# A nanobody at the surface of thioredoxin

The target was thioredoxin from the Terrabacteria group.

Target sequence: MEKEISSYEEFKEEIKEGTVLVDFYAIWCGPCQMLSPIIEEIANEHPEIKVLRVNTDKVQEAAAAYNIYSIPTLLYFKDGNLVDQSVGYRPKNSILAFLKIK

Starting nanobody, numbered sequentially along its chain: QVQLQESGGGLVQPGGSLRLSCAASGSISNIYEMGWYRQAPGKQREQVATISSGGSTDYADSVKGRFTISRDNAKNTVYLQMNSLKPEDTAVYYCNARLYASPYANVASWGQGTQVTVSS

Folding the sequences together gives this model.
């Protein structure tokens, strides 16, 4: 289930536990628009993964905290620890590999 | 890299006017749209106005008819003319540039902000 983050405080709380995928995006960003339906598919197929969406225009503090300069950017957390980062659009199979899903 | 420098903020009475400027410098060839956002204390940053490299403009409903965005291509500068200012326009105003980075990614660049205060 995807969740739209509305504040940096909410972001910090949501990444503390479990397996978390974060999609940093902006509404005007073409590659972000291409990625969005793929992230939604993954969220539906893998309910064990908490999927967060962060609009970088609105929640700038979260983007700054993780040095997000290019969008889209995916961050992958396990129990509050950043495991890996992926910059730019990539197809579904590549994202599944990034998440270590066979 | 792109650097954005805002100017023109200040204190003004309700009904007054201000003109904000944002000069872009550095690696500016990939900028395809520039604009203004604002953020009041305790609120999210919101888009105010944008202007594309082709001259197309867009405005938030709250500022239509009062604010005008324009650009001077020779100076790589965008302007926000703010008329009929209201207390609710009080915010830090940020210049923004949207850049093509690759077919797979875009970049946003931001200025440091300029304070606009509308108060009697």
């Amino acid at each position: 289930m995807e969740k739209e983050i509305s504040s940096y405080e909410e972001f910090k709380e949501e990444i503390k536990e479990g397996t978390v995928l974060v999609d940093f995006y902006a509404i005007w960003c073409g590659p972000c628009q291409m990625l969005s339906p793929i992230i939604e598919e993954i969220a539906n197929e893998h309910p064990e993964i908490k999927v967060l969406r962060v609009n970088t225009d609105k929640v700038q503090e979260a983007a700054a905290a993780y040095n997000i300069y290019s969008i889209p950017t995916l961050l992958y957390f396990k129990d509050g620890n950043l495991v890996d980062q992926s910059v730019g659009y990539r197809p579904k199979n590549s994202i599944l590999a990034f998440l270590k899903i066979k | 890299q792109v650097q954005l420098q805002e100017s023109g903020g200040g204190l003004v009475q309700p009904g007054g006017s201000l003109r904000l400027s944002c000069a872009a410098s550095g690696s500016i060839s990939n900028i395809y749209e520039m604009g203004w956002y604002r953020q009041a204390p305790g609120k999210q940053r919101e888009q105010v106005a944008t202007i594309s490299s082709g001259g197309s403009t867009d405005y938030a409903d709250s500022v239509k008819g009062r604010f005008t965005i324009s650009r001077d291509n020779a100076k790589n500068t965008v302007y926000l003319q703010m008329n009929s200012l209201k207390p609710e326009d009080t915010a830090v105003y940020y210049c923004n540039a949207r850049l093509y980075a690759s077919p797979y990614a875009n970049v946003a660049s931001w200025g440091q902000g300029t304070q606009v205060t509308v108060s009697s």

Every structure and binding outcome here is a prediction from a modeled interface, not a measurement.

## The CDR3 loop at positions 105 to 107

Following Ala105→Ile in the first trial, the complex showed improved predicted binding. The binder's alanine, in the CDR3 loop, had only grazed the target's Pro31, Ser70, Ile71, Pro72 and Gly88. Isoleucine packed against Ser70, Val87 and Gly88, suggesting that its branched hydrocarbon filled space that a methyl group could not.

In the binder's framework, Gln39 gained a hydrogen bond to target Glu61, and Arg45 gained packing and a backbone hydrogen bond with target Lys58. Binder Val107 loosened from target Ser70. This variant became the parent sequence, the best design so far and the basis for further changes.

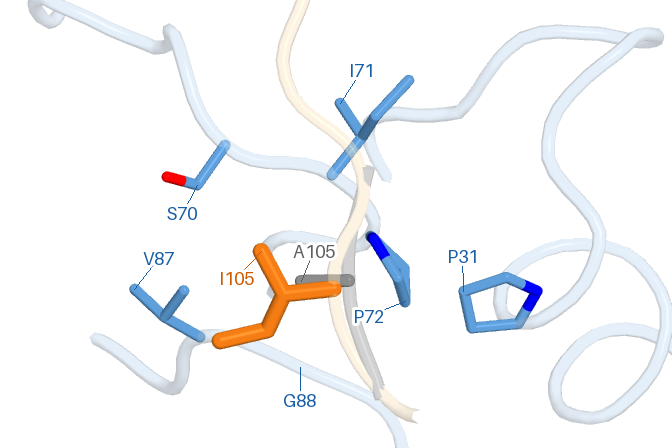
Ala105→Ile near target Ser70, Val87 and Gly88, with the old side chain in gray, the new one in orange and target residues in blue. The close-ups each come from a single predicted structure, whose polar contacts are dashed; the text goes by what most predictions agree on, which may be fewer bonds.

The Val107→Ala variant seemed, in the model, to bind far less strongly than the parent sequence. Both side chains made only glancing contact with target Trp28, Tyr69 and Ser70, so local contacts did not explain the loss. The framework contacts just gained by Gln39 and Arg45 disappeared, however, suggesting that valine helped set the binder's orientation. Valine was kept.

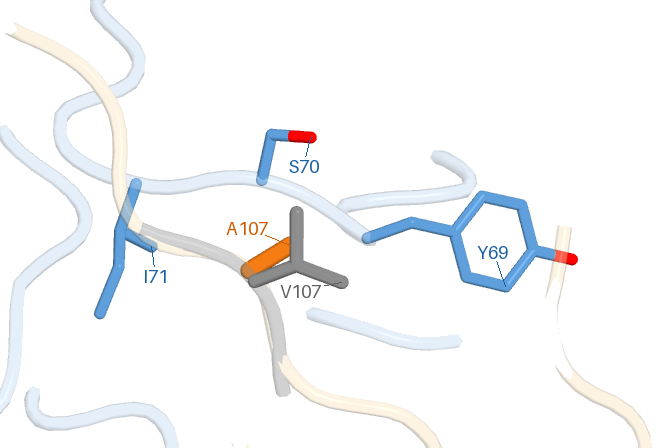
Val107→Ala beside target Tyr69, Ser70 and Ile71.

Relative to the parent sequence, Asn106→Arg was predicted to make the nanobody a much poorer binder. Asparagine had rested against Trp28, Cys29 and Pro31 at the target's active site, with a hydrogen bond to the backbone of Gly30 and a backbone-to-backbone bond with Ile71. The variant could not be placed reliably on the target, leaving arginine's contacts unknown, and the change was dropped.

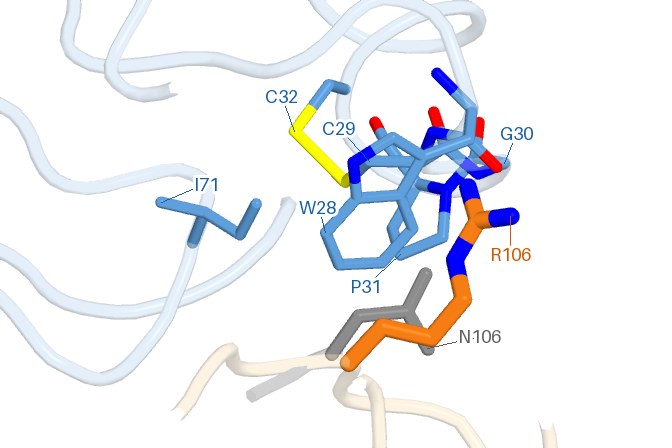
Asn106→Arg laid onto the parent's pose, near target Trp28, Cys29, Gly30, Pro31 and Ile71.

Following Ile105→Leu, the complex showed impaired binding in the prediction. Leucine still met target Ser70 and Val87 but exchanged Gly88 for Ile71, while binder Val107 regained its packing against target Ser70. The two isomers are similarly hydrophobic, so shape probably mattered: branching next to the backbone may have suited the surface at Val87 and Gly88. Isoleucine stayed.

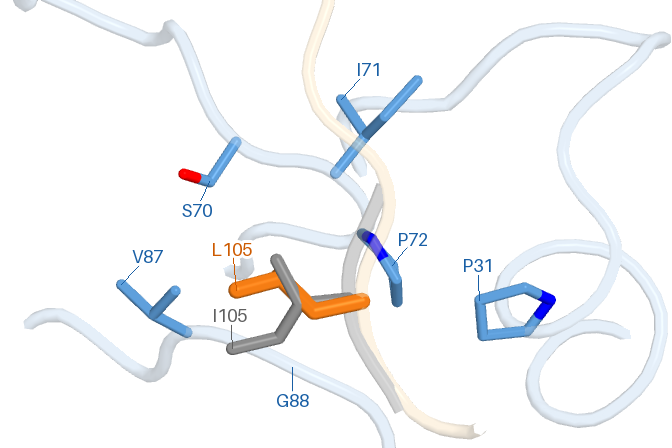
Ile105→Leu among target Ser70, Ile71, Val87 and Gly88.

## Around target Trp28 and Pro31

The Tyr32→Phe/Ala108→Phe variant appeared by computation to bind more strongly than the parent sequence. In CDR1, residue 32 lost its hydroxyl but still lay against target Trp28. In CDR3, Ala108 had packed against Trp28 and formed a backbone hydrogen bond with target Tyr69. Phe108 preserved both interactions and extended its packing to target Thr56, Ile68, Tyr69 and Ile71, a largely nonpolar patch suited to an aromatic ring.

Binder Arg98 also gained a salt bridge to target Asp57, binder Trp110 lost contact with that aspartate, and binder Val107 settled against target Ser70. The broader packing of Phe108 was a plausible source of the gain, but neither change was tested alone. Both entered the parent sequence.

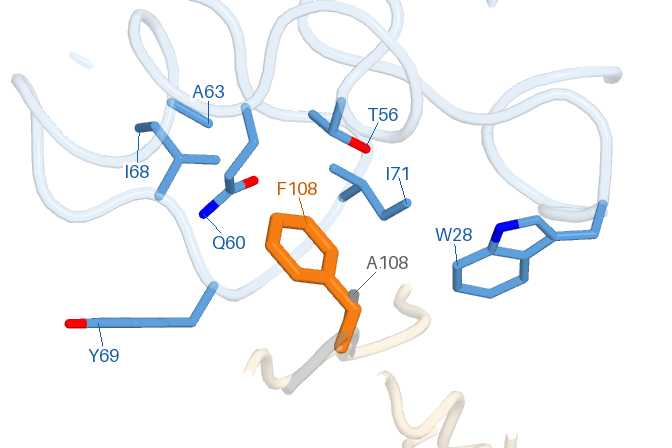
Ala108→Phe among target Trp28, Thr56, Ile68, Tyr69 and Ile71.

Compared with this new parent sequence, Arg98→Ser/Val107→Met gave a far poorer predicted binder and was discarded. Within CDR3, Arg98 had lain against target Trp28 and paired with Asp57, while Val107 had met target Ser70. Serine lacks arginine's reach and charge, and methionine is longer and more flexible than valine. No dependable arrangement of the complex emerged, and either change could have been responsible.

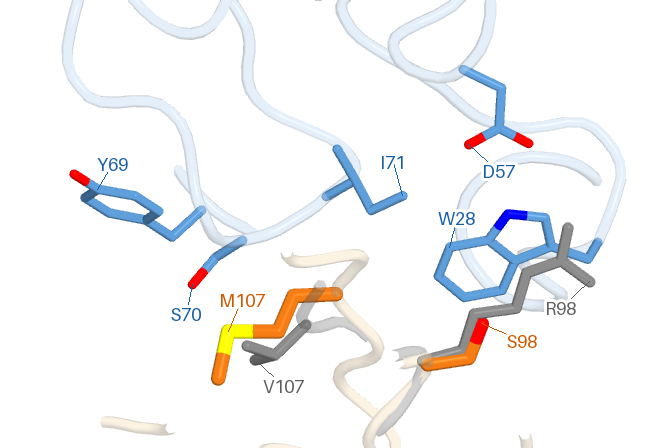
Arg98→Ser/Val107→Met laid onto the parent's pose, near target Trp28, Asp57 and Ser70.

After Pro103→Gly, the complex showed severely impaired predicted binding. This CDR3 proline had only brushed target Pro31 and Met34, yet the glycine variant could not be positioned with confidence. Proline restricts the backbone whereas glycine frees it, so the ring may have held the loop in a shape that served its neighbors. Proline was retained.

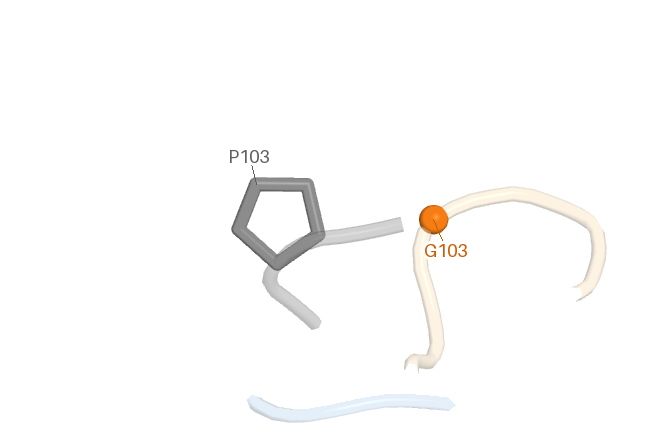
Pro103→Gly laid onto the parent's pose, with no target residue close enough to be drawn.

The Phe108→Trp variant seemed to bind much more weakly than the parent sequence in the model. Tryptophan kept contact with target Trp28, Thr56, Tyr69 and Ile71 and traded Ile68 for Ser70, but the backbone hydrogen bond to Tyr69 was lost. Binder Gln39 also released target Glu61, and binder Gln44 released target Ser6 and Lys58. The larger ring probably fitted only by displacing the backbone, and it was not adopted.

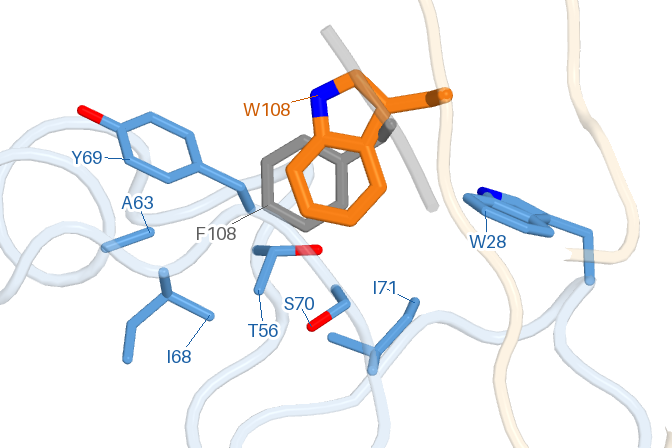
Phe108→Trp among target Trp28, Thr56, Ile68, Tyr69, Ser70 and Ile71.

Relative to the parent sequence, Arg98→Lys/Phe108→Ile made the nanobody a far weaker predicted binder. Lysine kept the positive charge and the contact with target Trp28, but formed no salt bridge to Asp57. Isoleucine held the backbone bond to target Tyr69 and packed against Trp28 and Ile71, giving up the ring's packing with Thr56, Ile68 and Tyr69. Poorer coverage of this patch may have contributed, although the two effects could not be separated. Neither change was kept.

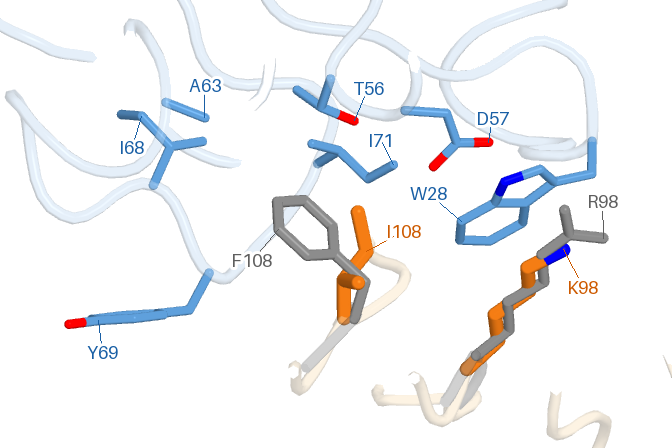
Arg98→Lys/Phe108→Ile near target Trp28, Thr56, Asp57, Tyr69 and Ile71.

Following Asn106→Arg, now made in the parent sequence carrying Phe32 and Phe108, the complex showed improved predicted binding. Like asparagine, arginine lay against target Trp28, Cys29 and Pro31 and made the backbone bond with Ile71. The hydrogen bond to target Gly30 disappeared, as did one between binder Trp110 and target Gln60, so the contacts did not explain the gain.

The same change had fared very badly before the two phenylalanines were present. Its value thus depended on the rest of the binder, perhaps because the altered packing around target Trp28 allowed the loop to accommodate a longer side chain. Arg106 joined the parent sequence.

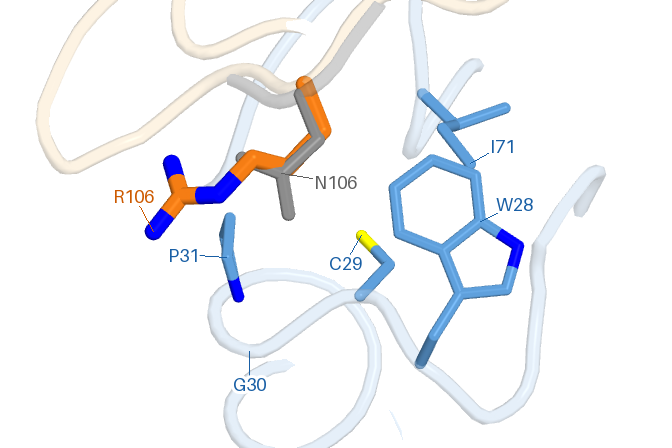
Asn106→Arg beside target Trp28, Cys29, Gly30, Pro31 and Ile71.

The Pro103→Lys/Phe108→Trp variant appeared, as modeled, to bind far less strongly than the updated parent sequence and was set aside. Lysine, like proline, only skimmed target Pro31. Tryptophan added packing with target Ile68 and Ser70 but again forfeited the backbone bond to Tyr69. In the framework, Tyr37 lost its hold on target Asp57, and Gln39 its bond to target Glu61. This echoed the trial of Trp108 alone, although removing the proline may also have hurt.

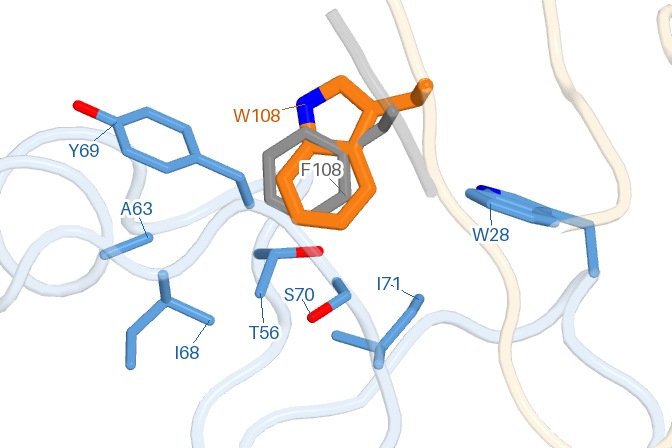
Phe108→Trp near target Trp28, Ile68, Tyr69, Ser70 and Ile71.

Against the parent sequence, Arg98→Ala/Arg106→Trp produced a much poorer predicted binder. Both arginines had contacted target Trp28, with Arg106 also covering Cys29 and Pro31. Alanine would remove most of one side chain, while tryptophan would replace a flexible chain with a rigid, bulky ring. The model gave no trustworthy placement and neither change was isolated, so the cause remained open. Both arginines stayed.

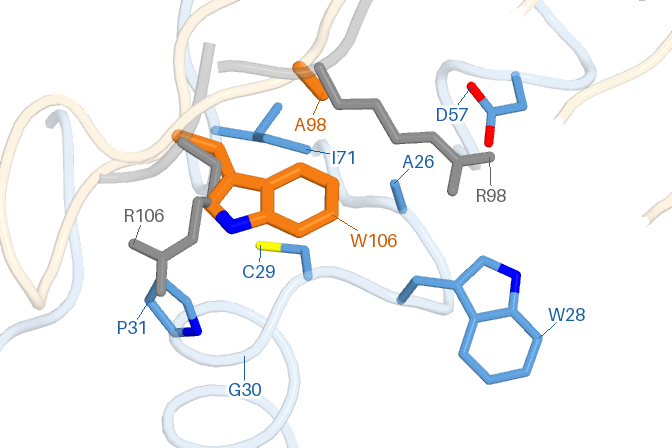
Arg98→Ala/Arg106→Trp near target Trp28, Cys29, Pro31 and Asp57.

## Along CDR3, from target Trp28 to Tyr89

With Ile105→Pro, the complex showed sharply impaired predicted binding. Isoleucine had packed against target Val87 and Gly88, whereas the variant had no well-defined position on the target. Proline offers less reach and may have bent the backbone next to binder Arg106, which was hydrogen-bonded to target Ile71. The parent sequence was unchanged.

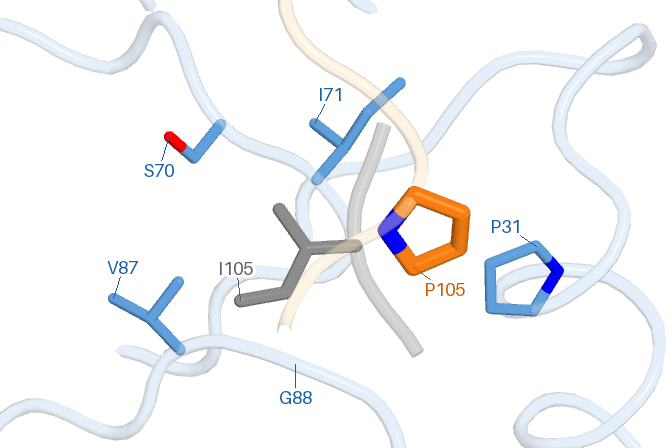
Ile105→Pro laid onto the parent's pose, near target Ser70, Ile71, Val87 and Gly88.

The Arg98→Leu variant seemed by prediction to bind far more weakly than the parent sequence, and it was dropped. In this parent, Arg98 lay against target Trp28 without the earlier salt bridge to Asp57. Leucine can also pack against aromatic rings, yet it yielded no reliable complex. Arginine's length or its flat, charged tip, which suits the face of a tryptophan, may have mattered more than hydrophobicity.

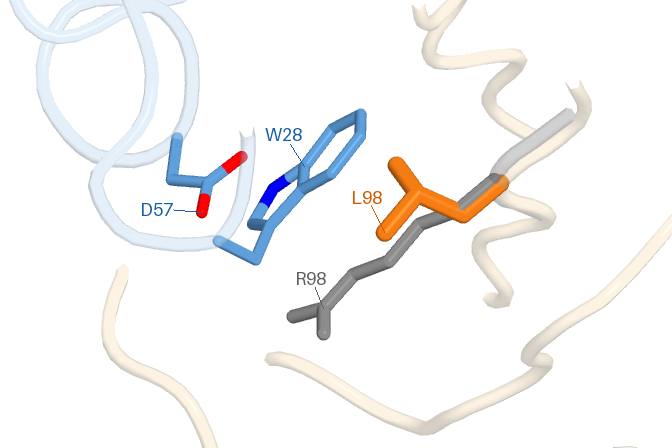
Arg98→Leu laid onto the parent's pose, beside target Trp28 and Asp57.

Relative to the parent sequence, Tyr104→Ile/Phe108→Ile was computed to give a far poorer binder. Tyr104 in CDR3 had packed against target Tyr89 and shared a backbone hydrogen bond with it, while Phe108 had covered target Trp28, Thr56, Tyr69 and Ile71. The variant's placement was uncertain. Losing two broad rings probably weakened packing, but the share of Tyr104 was unknown because it was never changed alone. Both rings were retained.

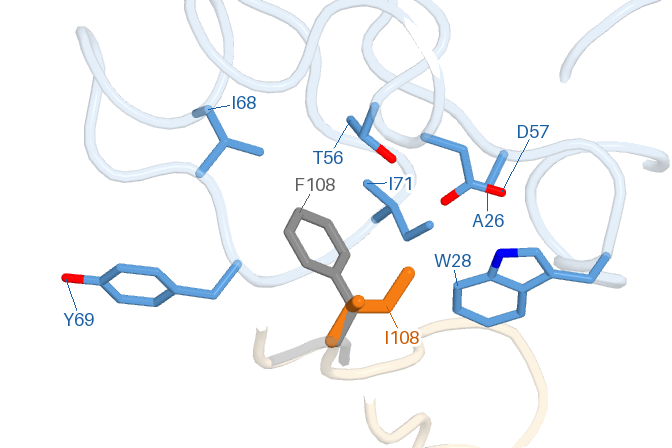
Phe108→Ile laid onto the parent's pose, among target Trp28, Thr56, Tyr69 and Ile71.

Following Arg106→Leu, the complex showed weaker predicted binding. Leucine reproduced the packing against target Trp28, Cys29 and Pro31 and the backbone bond with Ile71, although framework Arg45 lost its packing against target Lys58. The local contacts did not account for arginine's advantage, which may have involved a small shift of the whole binder. Arg106 remained.

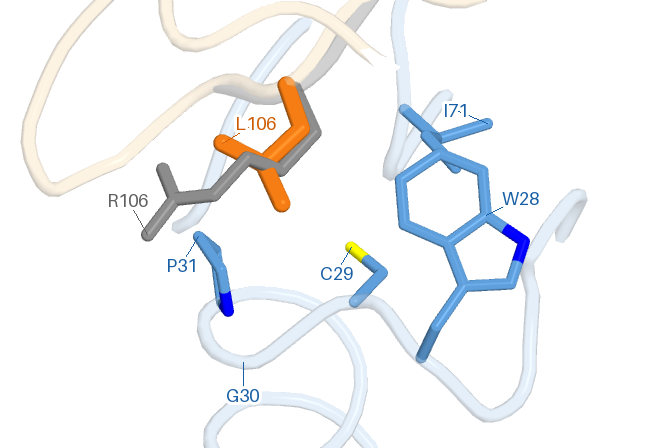
Arg106→Leu beside target Trp28, Cys29, Pro31 and Ile71.

The Val107→Asp variant appeared in the model to bind much less strongly than the parent sequence and was not kept. Aspartate maintained valine's packing against target Ser70 and added a hydrogen bond to it. However, binder Tyr37 lost both its hydrogen bond and its packing with target Asp57, and binder Gln44 lost contact with target Lys58. The new bond probably could not repay those losses and the cost of drawing a charged group partly out of water.

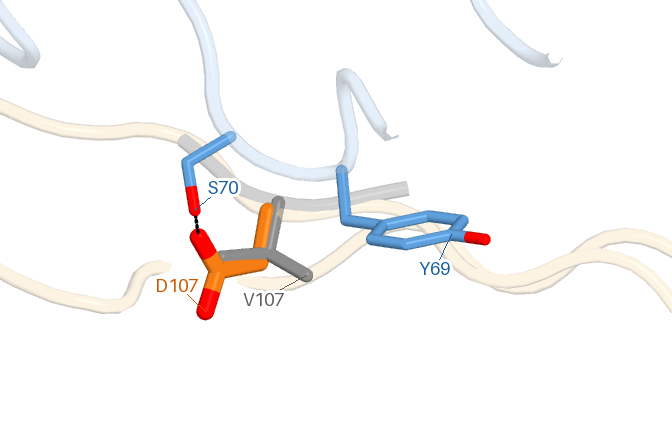
Val107→Asp beside target Tyr69 and Ser70.

## The interface as a whole

The best design carried Tyr32→Phe/Ala105→Ile/Asn106→Arg/Ala108→Phe. It was predicted to bind far better than the starting nanobody, and its interface was modeled with confidence.

Final sequence: QVQLQESGGGLVQPGGSLRLSCAASGSISNIFEMGWYRQAPGKQREQVATISSGGSTDYADSVKGRFTISRDNAKNTVYLQMNSLKPEDTAVYYCNARLYASPYIRVFSWGQGTQVTVSS

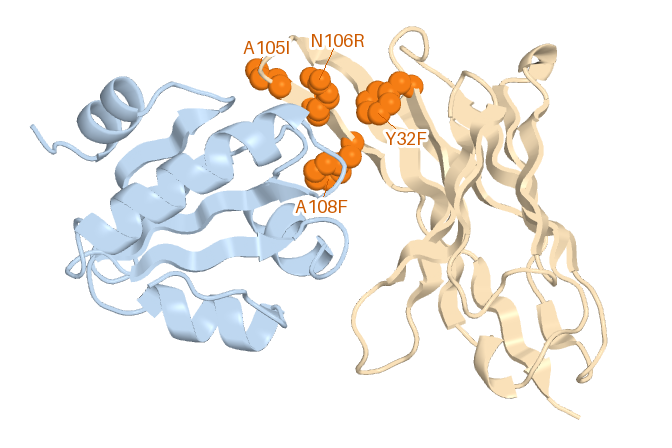
The final complex, with the target in pale blue, the binder in pale orange and side chains that differ from the start as orange spheres.

The predictions favored a binder that surrounded target Trp28 with aromatic rings and long arginine side chains: Phe32, Arg98, Arg106 and Phe108. At 108, phenylalanine combined broad packing with the backbone bond to target Tyr69. Arginine at 106, whose backbone bonded to target Ile71, was favored only once both phenylalanines were present.

Along the rest of CDR3, the preferred residues were the beta-branched, nonpolar Ile105 against target Val87 and Gly88 and Val107 against target Ser70, with a rigid Pro103 and with Tyr104 against target Tyr89. Framework residues Tyr37, Gln39, Gln44, Arg45 and Trp110 engaged the polar target patch of Asp57, Lys58, Gln60 and Glu61, and several unfavorable loop changes loosened that grip.

The predictions argued against replacing Arg98, and against glycine at 103, leucine or proline at 105, leucine at 106, alanine or aspartate at 107, and tryptophan at 108. Isoleucine at 108 also fared badly, though it was tried only in pairs. Added bulk was favored where it filled the target's surface while preserving the loop's backbone-to-backbone hydrogen bonds and most of the framework's contacts.